# Side-chain replacements in a nanobody designed against a DUF4102 domain-containing protein

The target was a DUF4102 domain-containing protein from Mesorhizobium sp.

Target sequence: MPLTDSACRAAKAENASKKLSDGGGLYLYVPPTGSKAWRMNYRFGGKQKTLSFGPYPRVTLADARALRENAKRALADGVDPAMIKGKTATGRMTASKPLPASGTPDRSRHGFPPMPSGC

Starting nanobody, numbered sequentially rather than by an antibody scheme: QVQLVESGGGLAKPGGSLRLSCVATGTDVDIQETGWYRQAPGKDRELVAEIYFLGLTYYADSVKGRFTISRDDAKNAVYLQMSDLKSEDTAVYYCNIVVDDYDSDDPGLKPYWGQGTRVTVSS

Here is the predicted structure of the unmutated complex.
């Protein structure tokens, strides 16, 4: 069932995060503490990837659905929406150069303990 | 795997400015969310600013109009320009990035945190 604004507003998580699906890979991420956020799972280049569209309610349900459709359009064109999302929040900043199909890996690495996640 | 280097903190006078920088090094990362949090003595850590889907930003009400977040994806960097500083902005500021860990057996967005940089605003 698609989400409603009421469901998004009322959603809470107690001990573990929840994902409330709106279809097409779009879901509202609901952590036990902290802000709810829109995310979208998708596949590209044989990998399962995730976009973060932004926090609810700053990004409304309608906004998130529009962003999902833009991402689907990029995927239909063989373009990773993560590259477009990084360039065009408004869909305007990709005109300068087409992106290559794959990125160049960075060779520098160091392990670093993360800060404790919230509760 | 991911390392964050924060800089730009220090002492400022009321009305002054500072620019915080955070650079992710040590790996090629797909940063999905990034932002700044702060923790004042005796208070919980609070979100100050975030930047999401290319230019989509969030600011805490206490900093709107005074702080500007930006990102430079070519450098894996995020910046917080702080202007019109007030004593209430005194805190340790932490950089946060959220990375898509699509290569792992548990794919999803994973948070990474800097060690913190102190900002003190006093006359």
């Amino acid at each position: 069932m698609p989400l409603t604004d009421s469901a998004c507003r009322a959603a809470k998580a107690e001990n573990a995060s929840k994902k409330l699906s709106d279809g097409g890979g779009l879901y509202l991420y609901v952590p036990p503490t902290g802000s709810k956020a829109w995310r979208m799972n998708y596949r590209f280049g044989g990998k399962q990837k995730t976009l973060s569209f932004g926090p609810y309610p700053r990004v409304t349900l309608a906004d998130a659905r529009a962003l999902r459709e833009n991402a689907k359009r990029a995927l239909a064109d063989g373009v990773d929406p993560a590259m477009i999302k990084g360039k065009t929040a408004t869909g305007r900043m990709t005109a300068s150069k087409p992106l290559p199909a794959s990125g160049t890996p960075d060779r520098s690495r160091h392990g670093f303990p993360p800060m404790p996640s919230g509760c | 795997q991911v390392q964050l280097v924060e800089s730009g903190g220090g002492l400022a006078k009321p009305g002054g400015s500072l620019r915080l920088s955070c650079v992710a090094t040590g790996t090629d990362v797909d940063i999905q969310e990034t932002g700044w949090y702060r923790q004042a003595p005796g208070k919980d850590r609070e979100l100050v600013a975030e930047i999401y889907f290319l230019g989509l930003t969030y600011y805490a009400d206490s900093v709107k109009g005074r702080f500007t977040i930006s990102r430079d994806d070519a450098k894996n960097a995020v910046y917080l320009q702080m202007s019109d500083l007030k004593s209430e902005d005194t805190a340790v500021y932490y950089c946060n990035i959220v990375v898509d860990d699509y290569d792992s057996d548990d794919p999803g967005l994973k948070p990474y945190w800097g060690q913190g940089t102190r900002v003190t605003v006093s006359s």

All structures and effects on binding described here came from computation rather than experiment.

## Y52R and F53Y

The first candidate combined Y52R and F53Y in CDR2 and scored far below the starting design, which remained the baseline. Binder Y52 had rested on target G54 and P55, and binder F53 on target K85. The candidate could not be placed reliably, leaving its contacts unknown. Arginine may have been a poor substitute for a ring lying against glycine and proline, although either replacement could have been responsible.

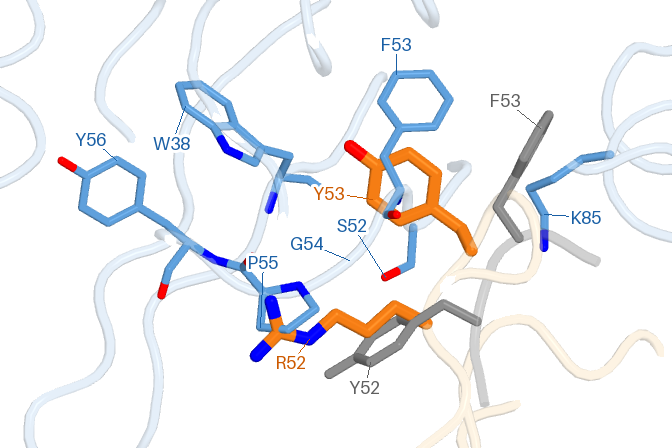
Y52R and F53Y, overlaid on the baseline pose near target G54, P55 and K85, with old side chains gray, new ones orange and target residues blue. In every panel, a dashed line is a polar contact in that particular model; the discussion ignores those that don't recur across predictions.

## F53L and D100W

Pairing F53L in CDR2 with D100W in CDR3 was predicted to impair binding severely. Binder F53 had touched target K85, while binder D100 had lain against target K49 and T50 and hydrogen-bonded to the T50 backbone. No dependable pose emerged. Tryptophan may have been too bulky for the aspartate's site, but its effect was not isolated.

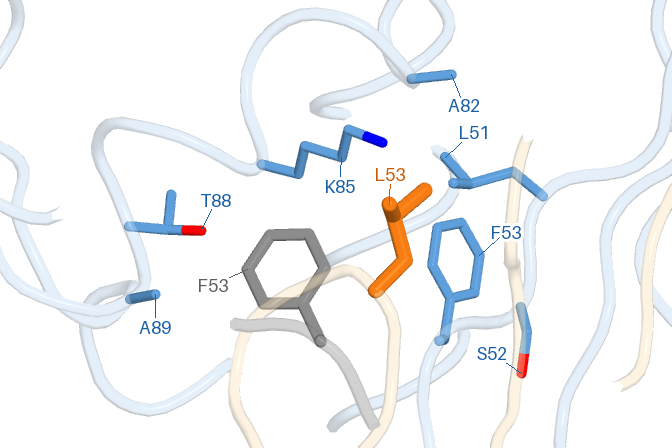
F53L beside target L51, A82 and K85.

## Q32H and D100H

With Q32H in CDR1 and D100H in CDR3, predicted binding was much weaker. Both original residues had hydrogen-bonded to the backbone of one target strand, binder Q32 at S52 and binder D100 at T50. Such bonds depend on reach and direction, which rigid histidine rings may not have reproduced, though the modelled complex was too uncertain to show this.

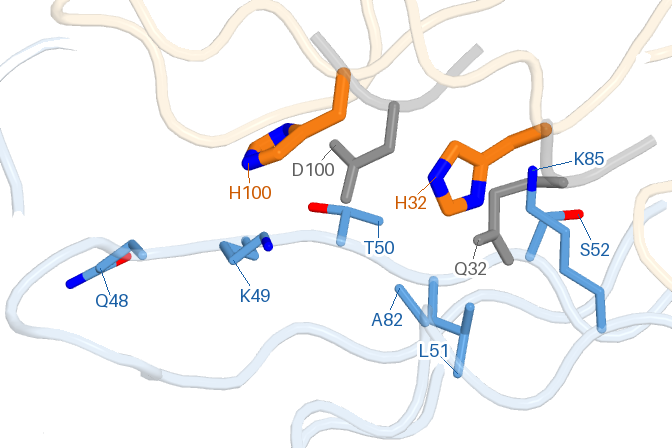
Q32H and D100H along target Q48 to S52.

## G26Y and Y52Q

A candidate carrying G26Y in CDR1 and Y52Q in CDR2 scored below the baseline. Binder position 26 made no lasting target contact before or after. Binder Q52 only grazed target P55 and R58, where tyrosine had packed against G54 and P55, and the nanobody adopted a different pose. Loss of the ring was the likelier cause, although replacing a glycine can also reshape a loop.

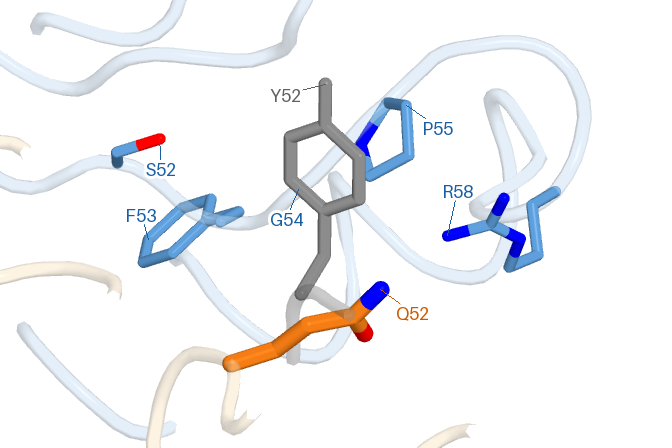
Y52Q near target G54, P55 and R58.

## L109Y

On its own, L109Y in CDR3 was predicted to be very harmful. The binder's leucine had sat against target R39 and T50, and with tyrosine no credible arrangement of the complex was found. The nonpolar parts of these strand residues apparently accommodated leucine better than a longer, rigid aromatic side chain.

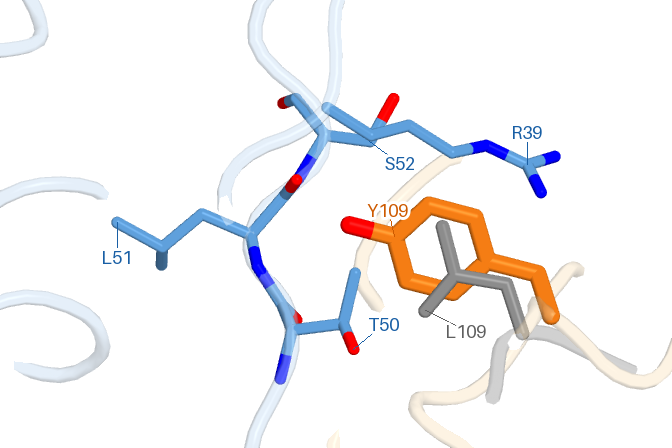
L109Y, superposed on the baseline pose, with target R39 and T50.

## L54Q and Y58G

The CDR2 replacements L54Q and Y58G left predicted binding about the same and were not kept. Binder L54 had touched target K87; in a shifted pose, glutamine hydrogen-bonded to the backbone of target F53 and met target M93. Removing the ring of binder Y58 nearly abolished its contact with target R58, but binder L56 packed there instead. Gains and losses may have cancelled.

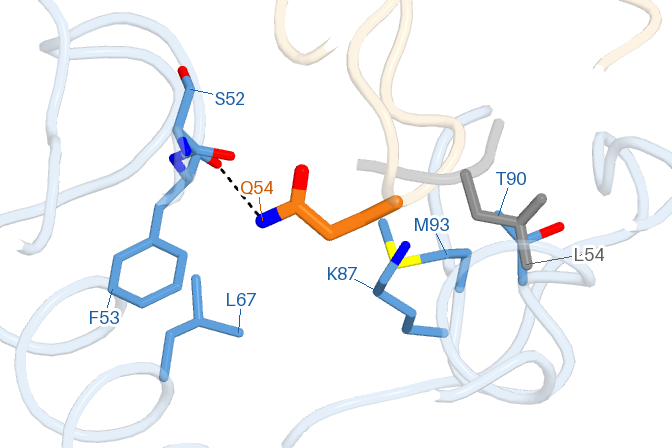
L54Q near target F53, K87 and M93, with the old binder laid onto the new pose.

## D103L

D103L in CDR3 was predicted to be harmless but offered no advantage, so the baseline stood. The binder's aspartate had formed a salt bridge with target K47, and leucine packed against the same lysine as the pose shifted. Lysine offers a hydrocarbon stem as well as a charge, so packing may have compensated, or the salt bridge may have contributed little.

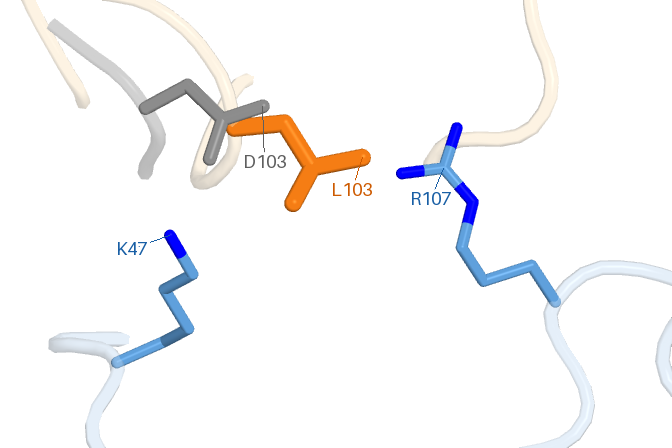
D103L with target K47 and R107.

## F53L and L56D

The candidate with F53L and L56D in CDR2 was predicted to bind more tightly and became the baseline. Binder L53 retained the contact with target K85. Binder L56 had only brushed target F53, V59 and A89, whereas aspartate settled against target P55 and R58. The pose shifted, and binder L54 gained packing against target F53. An acidic group plausibly suited the neighbourhood of an arginine, although no salt bridge was seen and neither replacement could be credited alone.

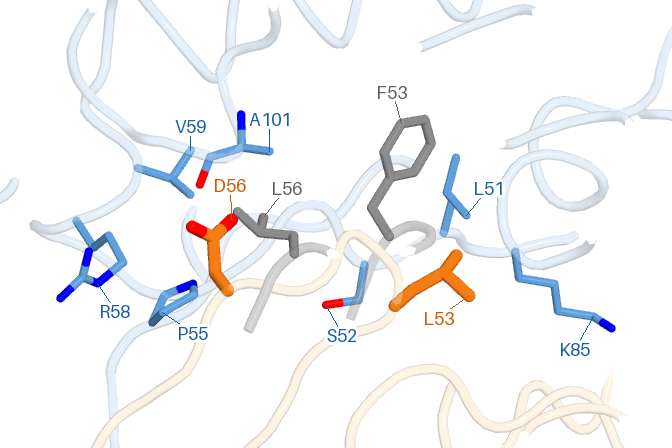
F53L and L56D with target P55, R58 and K85.

## D56N and D100N

Converting two aspartates to amides, D56N in CDR2 and D100N in CDR3, was predicted to impair binding. Binder N56 lost the packing against target P55 and R58, making only glancing contacts nearby. Binder N100 still hydrogen-bonded to the target T50 backbone, but the pose moved and the salt bridge from binder D103 to target K47 disappeared. Removing negative charge may have reduced attraction to this basic surface.

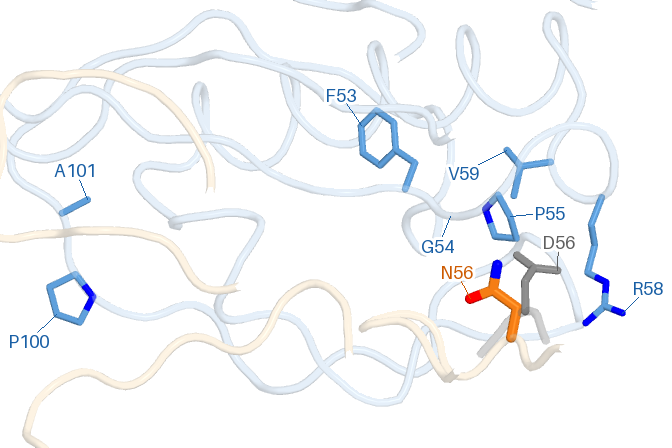
D56N near target F53, P55, R58 and V59.

## L53F and L54I

Together, L53F and L54I in CDR2 scored far below the baseline. The restored phenylalanine reached target L51 and A82 as well as K85, while binder I54 kept target L67 but lost target F53. In the shifted pose, binder D56 left target P55 and R58, and binder E50 lost a hydrogen bond to target S35. The extra local packing seemed to be outweighed by losses across CDR2.

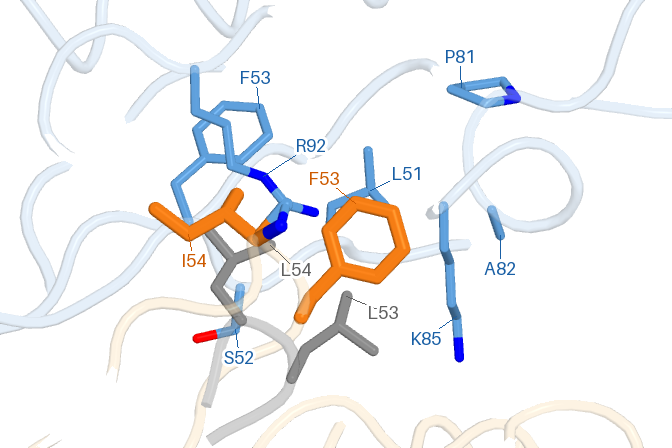
L53F and L54I among target L51, F53, A82 and K85.

## L53F and D56N

Predicted binding was weaker when L53F was combined with D56N. Phenylalanine again added target L51 and A82 to the K85 contact. Binder N56 exchanged packing against target P55 and R58 for a hydrogen bond to the target F53 backbone, and binder L54 lost its contact with that residue as the pose moved. Both reversions to phenylalanine thus coincided with poorer packing at position 54, suggesting that the smaller leucine let the loop sit better.

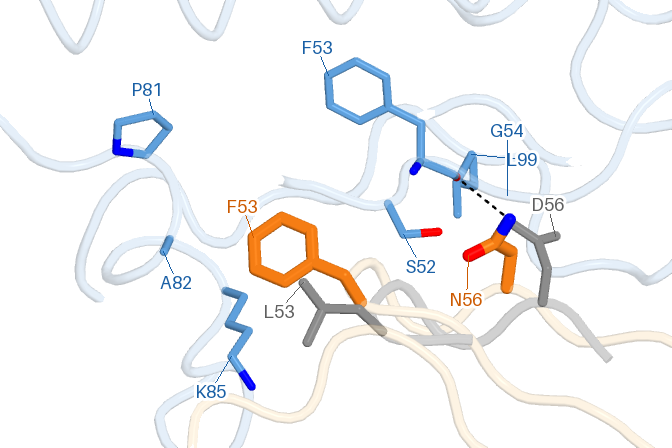
L53F and D56N with target F53, G54, A82 and K85.

## Y52A and D103T

The candidate bearing Y52A in CDR2 and D103T in CDR3 was predicted to bind more weakly. Binder Y52 had covered target A37, G54 and P55, whereas alanine held no consistent contact. Binder T103 touched target R43 in place of the salt bridge to K47, and the pose was different. Since D103L had given up that bridge without penalty, the missing ring was the more probable cause.

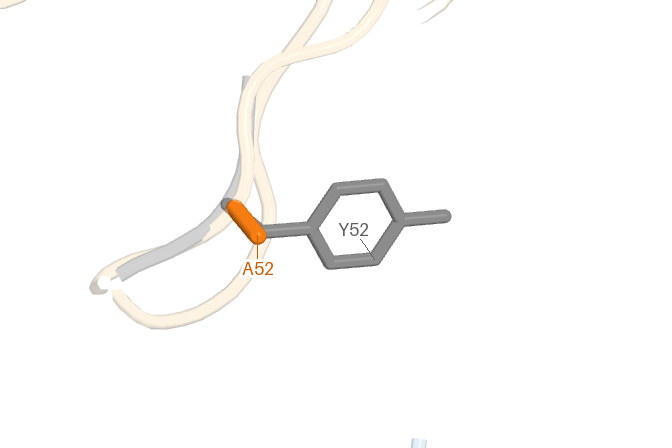
Y52A, with the old binder laid onto the new pose and no target residue near enough to draw.

## S104N

The single CDR3 replacement S104N was predicted to improve binding and was carried into the baseline. Serine had made no stable target contact, but asparagine hydrogen-bonded to the backbone of target G46 and Q48. Its longer side chain and amide group probably reached atoms that serine could not. The gain came despite the loss of binder D100's packing against target T50 and of binder D103's salt bridge to target K47.

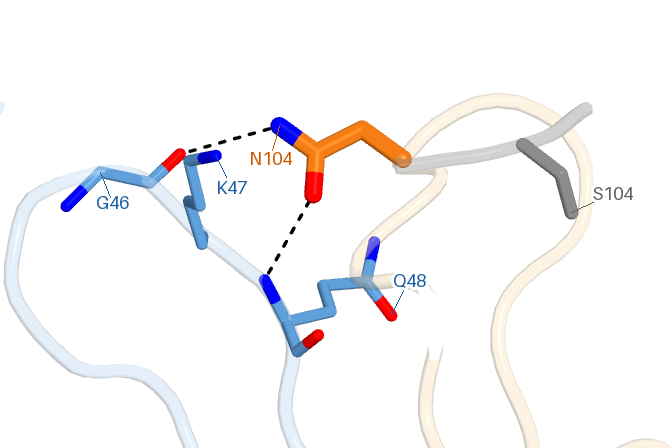
S104N beside target G46, K47 and Q48, with the old binder superposed on the new pose.

## V29I and V98A

V29I in CDR1 with V98A in CDR3 scored above the baseline, and both were retained. Their own contacts did not explain this: binder position 29 had no steady contact in either form, and position 98 only skimmed target R39. Elsewhere, binder D100 gained packing against target K49 and T50, and the backbone of binder G108 hydrogen-bonded to T50, while binder N104 lost its bond to target G46. One or both replacements may have acted indirectly by adjusting CDR3.

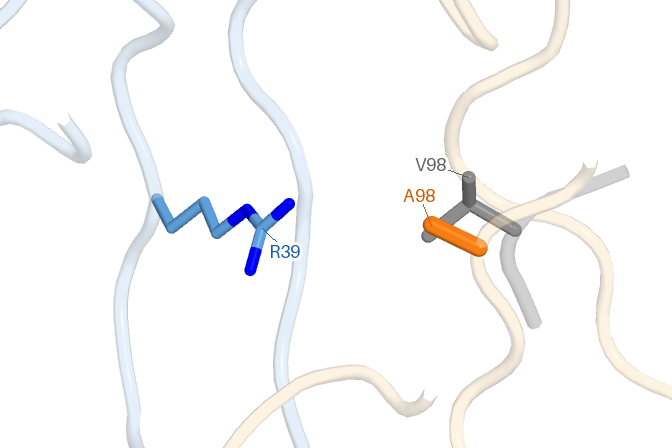
V98A near target R39.

## L54E

Introducing L54E into CDR2 made predicted binding far weaker. The binder's leucine had packed against target F53 and K85, and the glutamate candidate yielded no trustworthy pose. Neutral glutamine had been tolerated here in an earlier background, alongside Y58G, so the cost may have come from partly burying a charge beside an aromatic ring, even with a lysine close by.

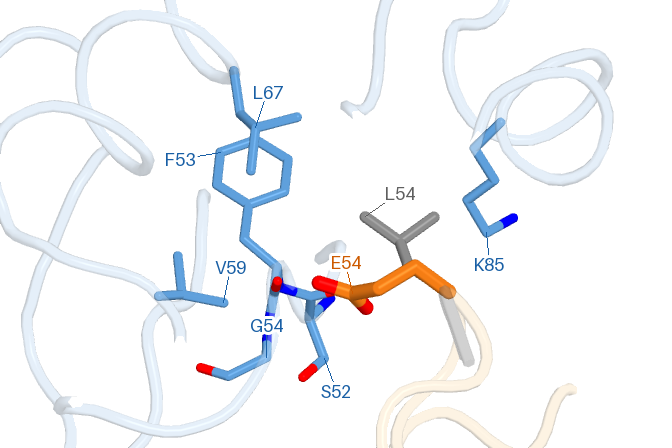
L54E, overlaid on the baseline pose, near target F53, L67 and K85.

## Q32W and L109S

Q32W in CDR1 and L109S in CDR3 were jointly predicted to be highly harmful. Binder Q32 had touched target L51 and bonded to the S52 backbone, while binder L109 had leaned on target R39 and T50. New contacts could not be assigned with confidence. Tryptophan lacks glutamine's amide and serine lacks leucine's nonpolar bulk, so either might have accounted for the loss.

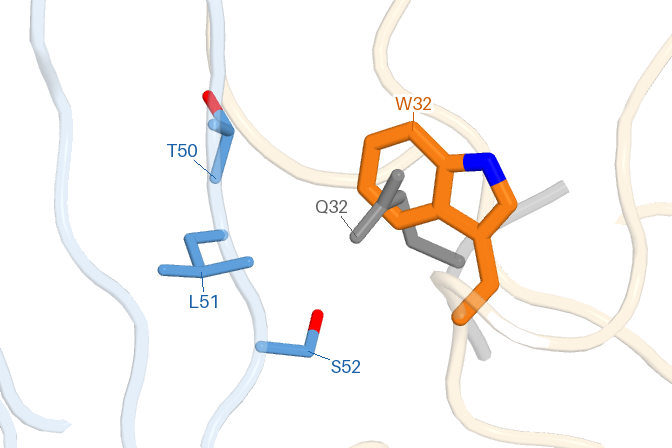
Q32W beside target T50, L51 and S52.

## L109I

The L109I candidate, altered only in CDR3, scored far below the baseline and was not adopted. Isoleucine still touched target R39 and T50. However, binder D100 lost its packing against target K49 and T50, and binder G108 lost its backbone bond to T50, although binder N104 regained its bond to target G46. Branching closer to the backbone may have displaced the loop, suggesting that shape mattered here as well as size and hydrophobicity.

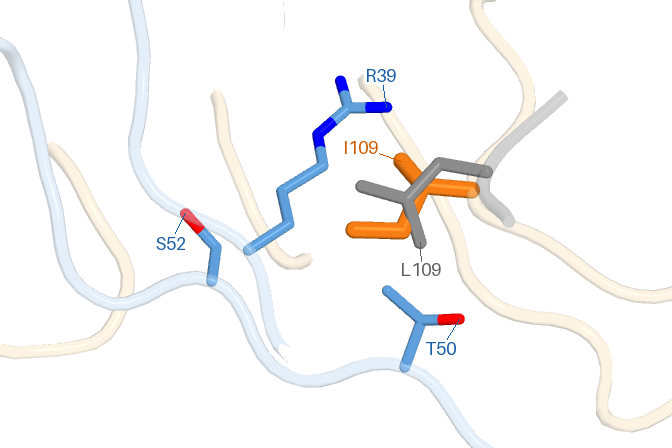
L109I with target R39, T50 and S52.

## The design with V29I, F53L, L56D, V98A and S104N

The best design carried these five replacements. It scored far above the starting nanobody, and its interface was predicted with confidence.

Final sequence: QVQLVESGGGLAKPGGSLRLSCVATGTDIDIQETGWYRQAPGKDRELVAEIYLLGDTYYADSVKGRFTISRDDAKNAVYLQMSDLKSEDTAVYYCNIAVDDYDNDDPGLKPYWGQGTRVTVSS

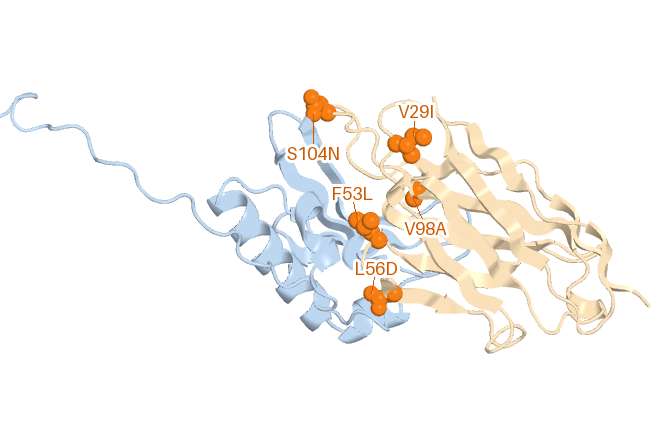
The whole final complex, with the target pale blue, the binder pale orange and side chains that differ from the start as orange spheres.

## What the predictions favored

The predictions favored hydrogen bonds to the target backbone at Q48, T50 and S52, supplied by amide or acidic side chains at binder N104, D100 and Q32, respectively. In the final model, binder E33 also formed a salt bridge with target R39 and binder E50 hydrogen-bonded to target S35, though neither position was varied. Leucine at binder position 109, against target R39 and T50, was strongly preferred to both tyrosine and isoleucine.

In CDR2, the favored arrangement was an aromatic Y52 over target G54 and P55, leucine at 53 against target K85, an uncharged L54 against target F53, and an acidic D56 near target R58. The evidence for positions 32, 52, 53, 56 and 100 came only from paired replacements and was less certain.

Candidates fared worse when they removed the ring at binder position 52, placed rings at 32 or 100, or neutralized D56. Yet the basic surface did not reward acid everywhere: glutamate at 54 was predicted to be very harmful, and the salt bridge from binder D103 appeared dispensable. Added contacts were no guarantee of stronger predicted binding, which seemed to depend on how well the rest of each loop stayed seated.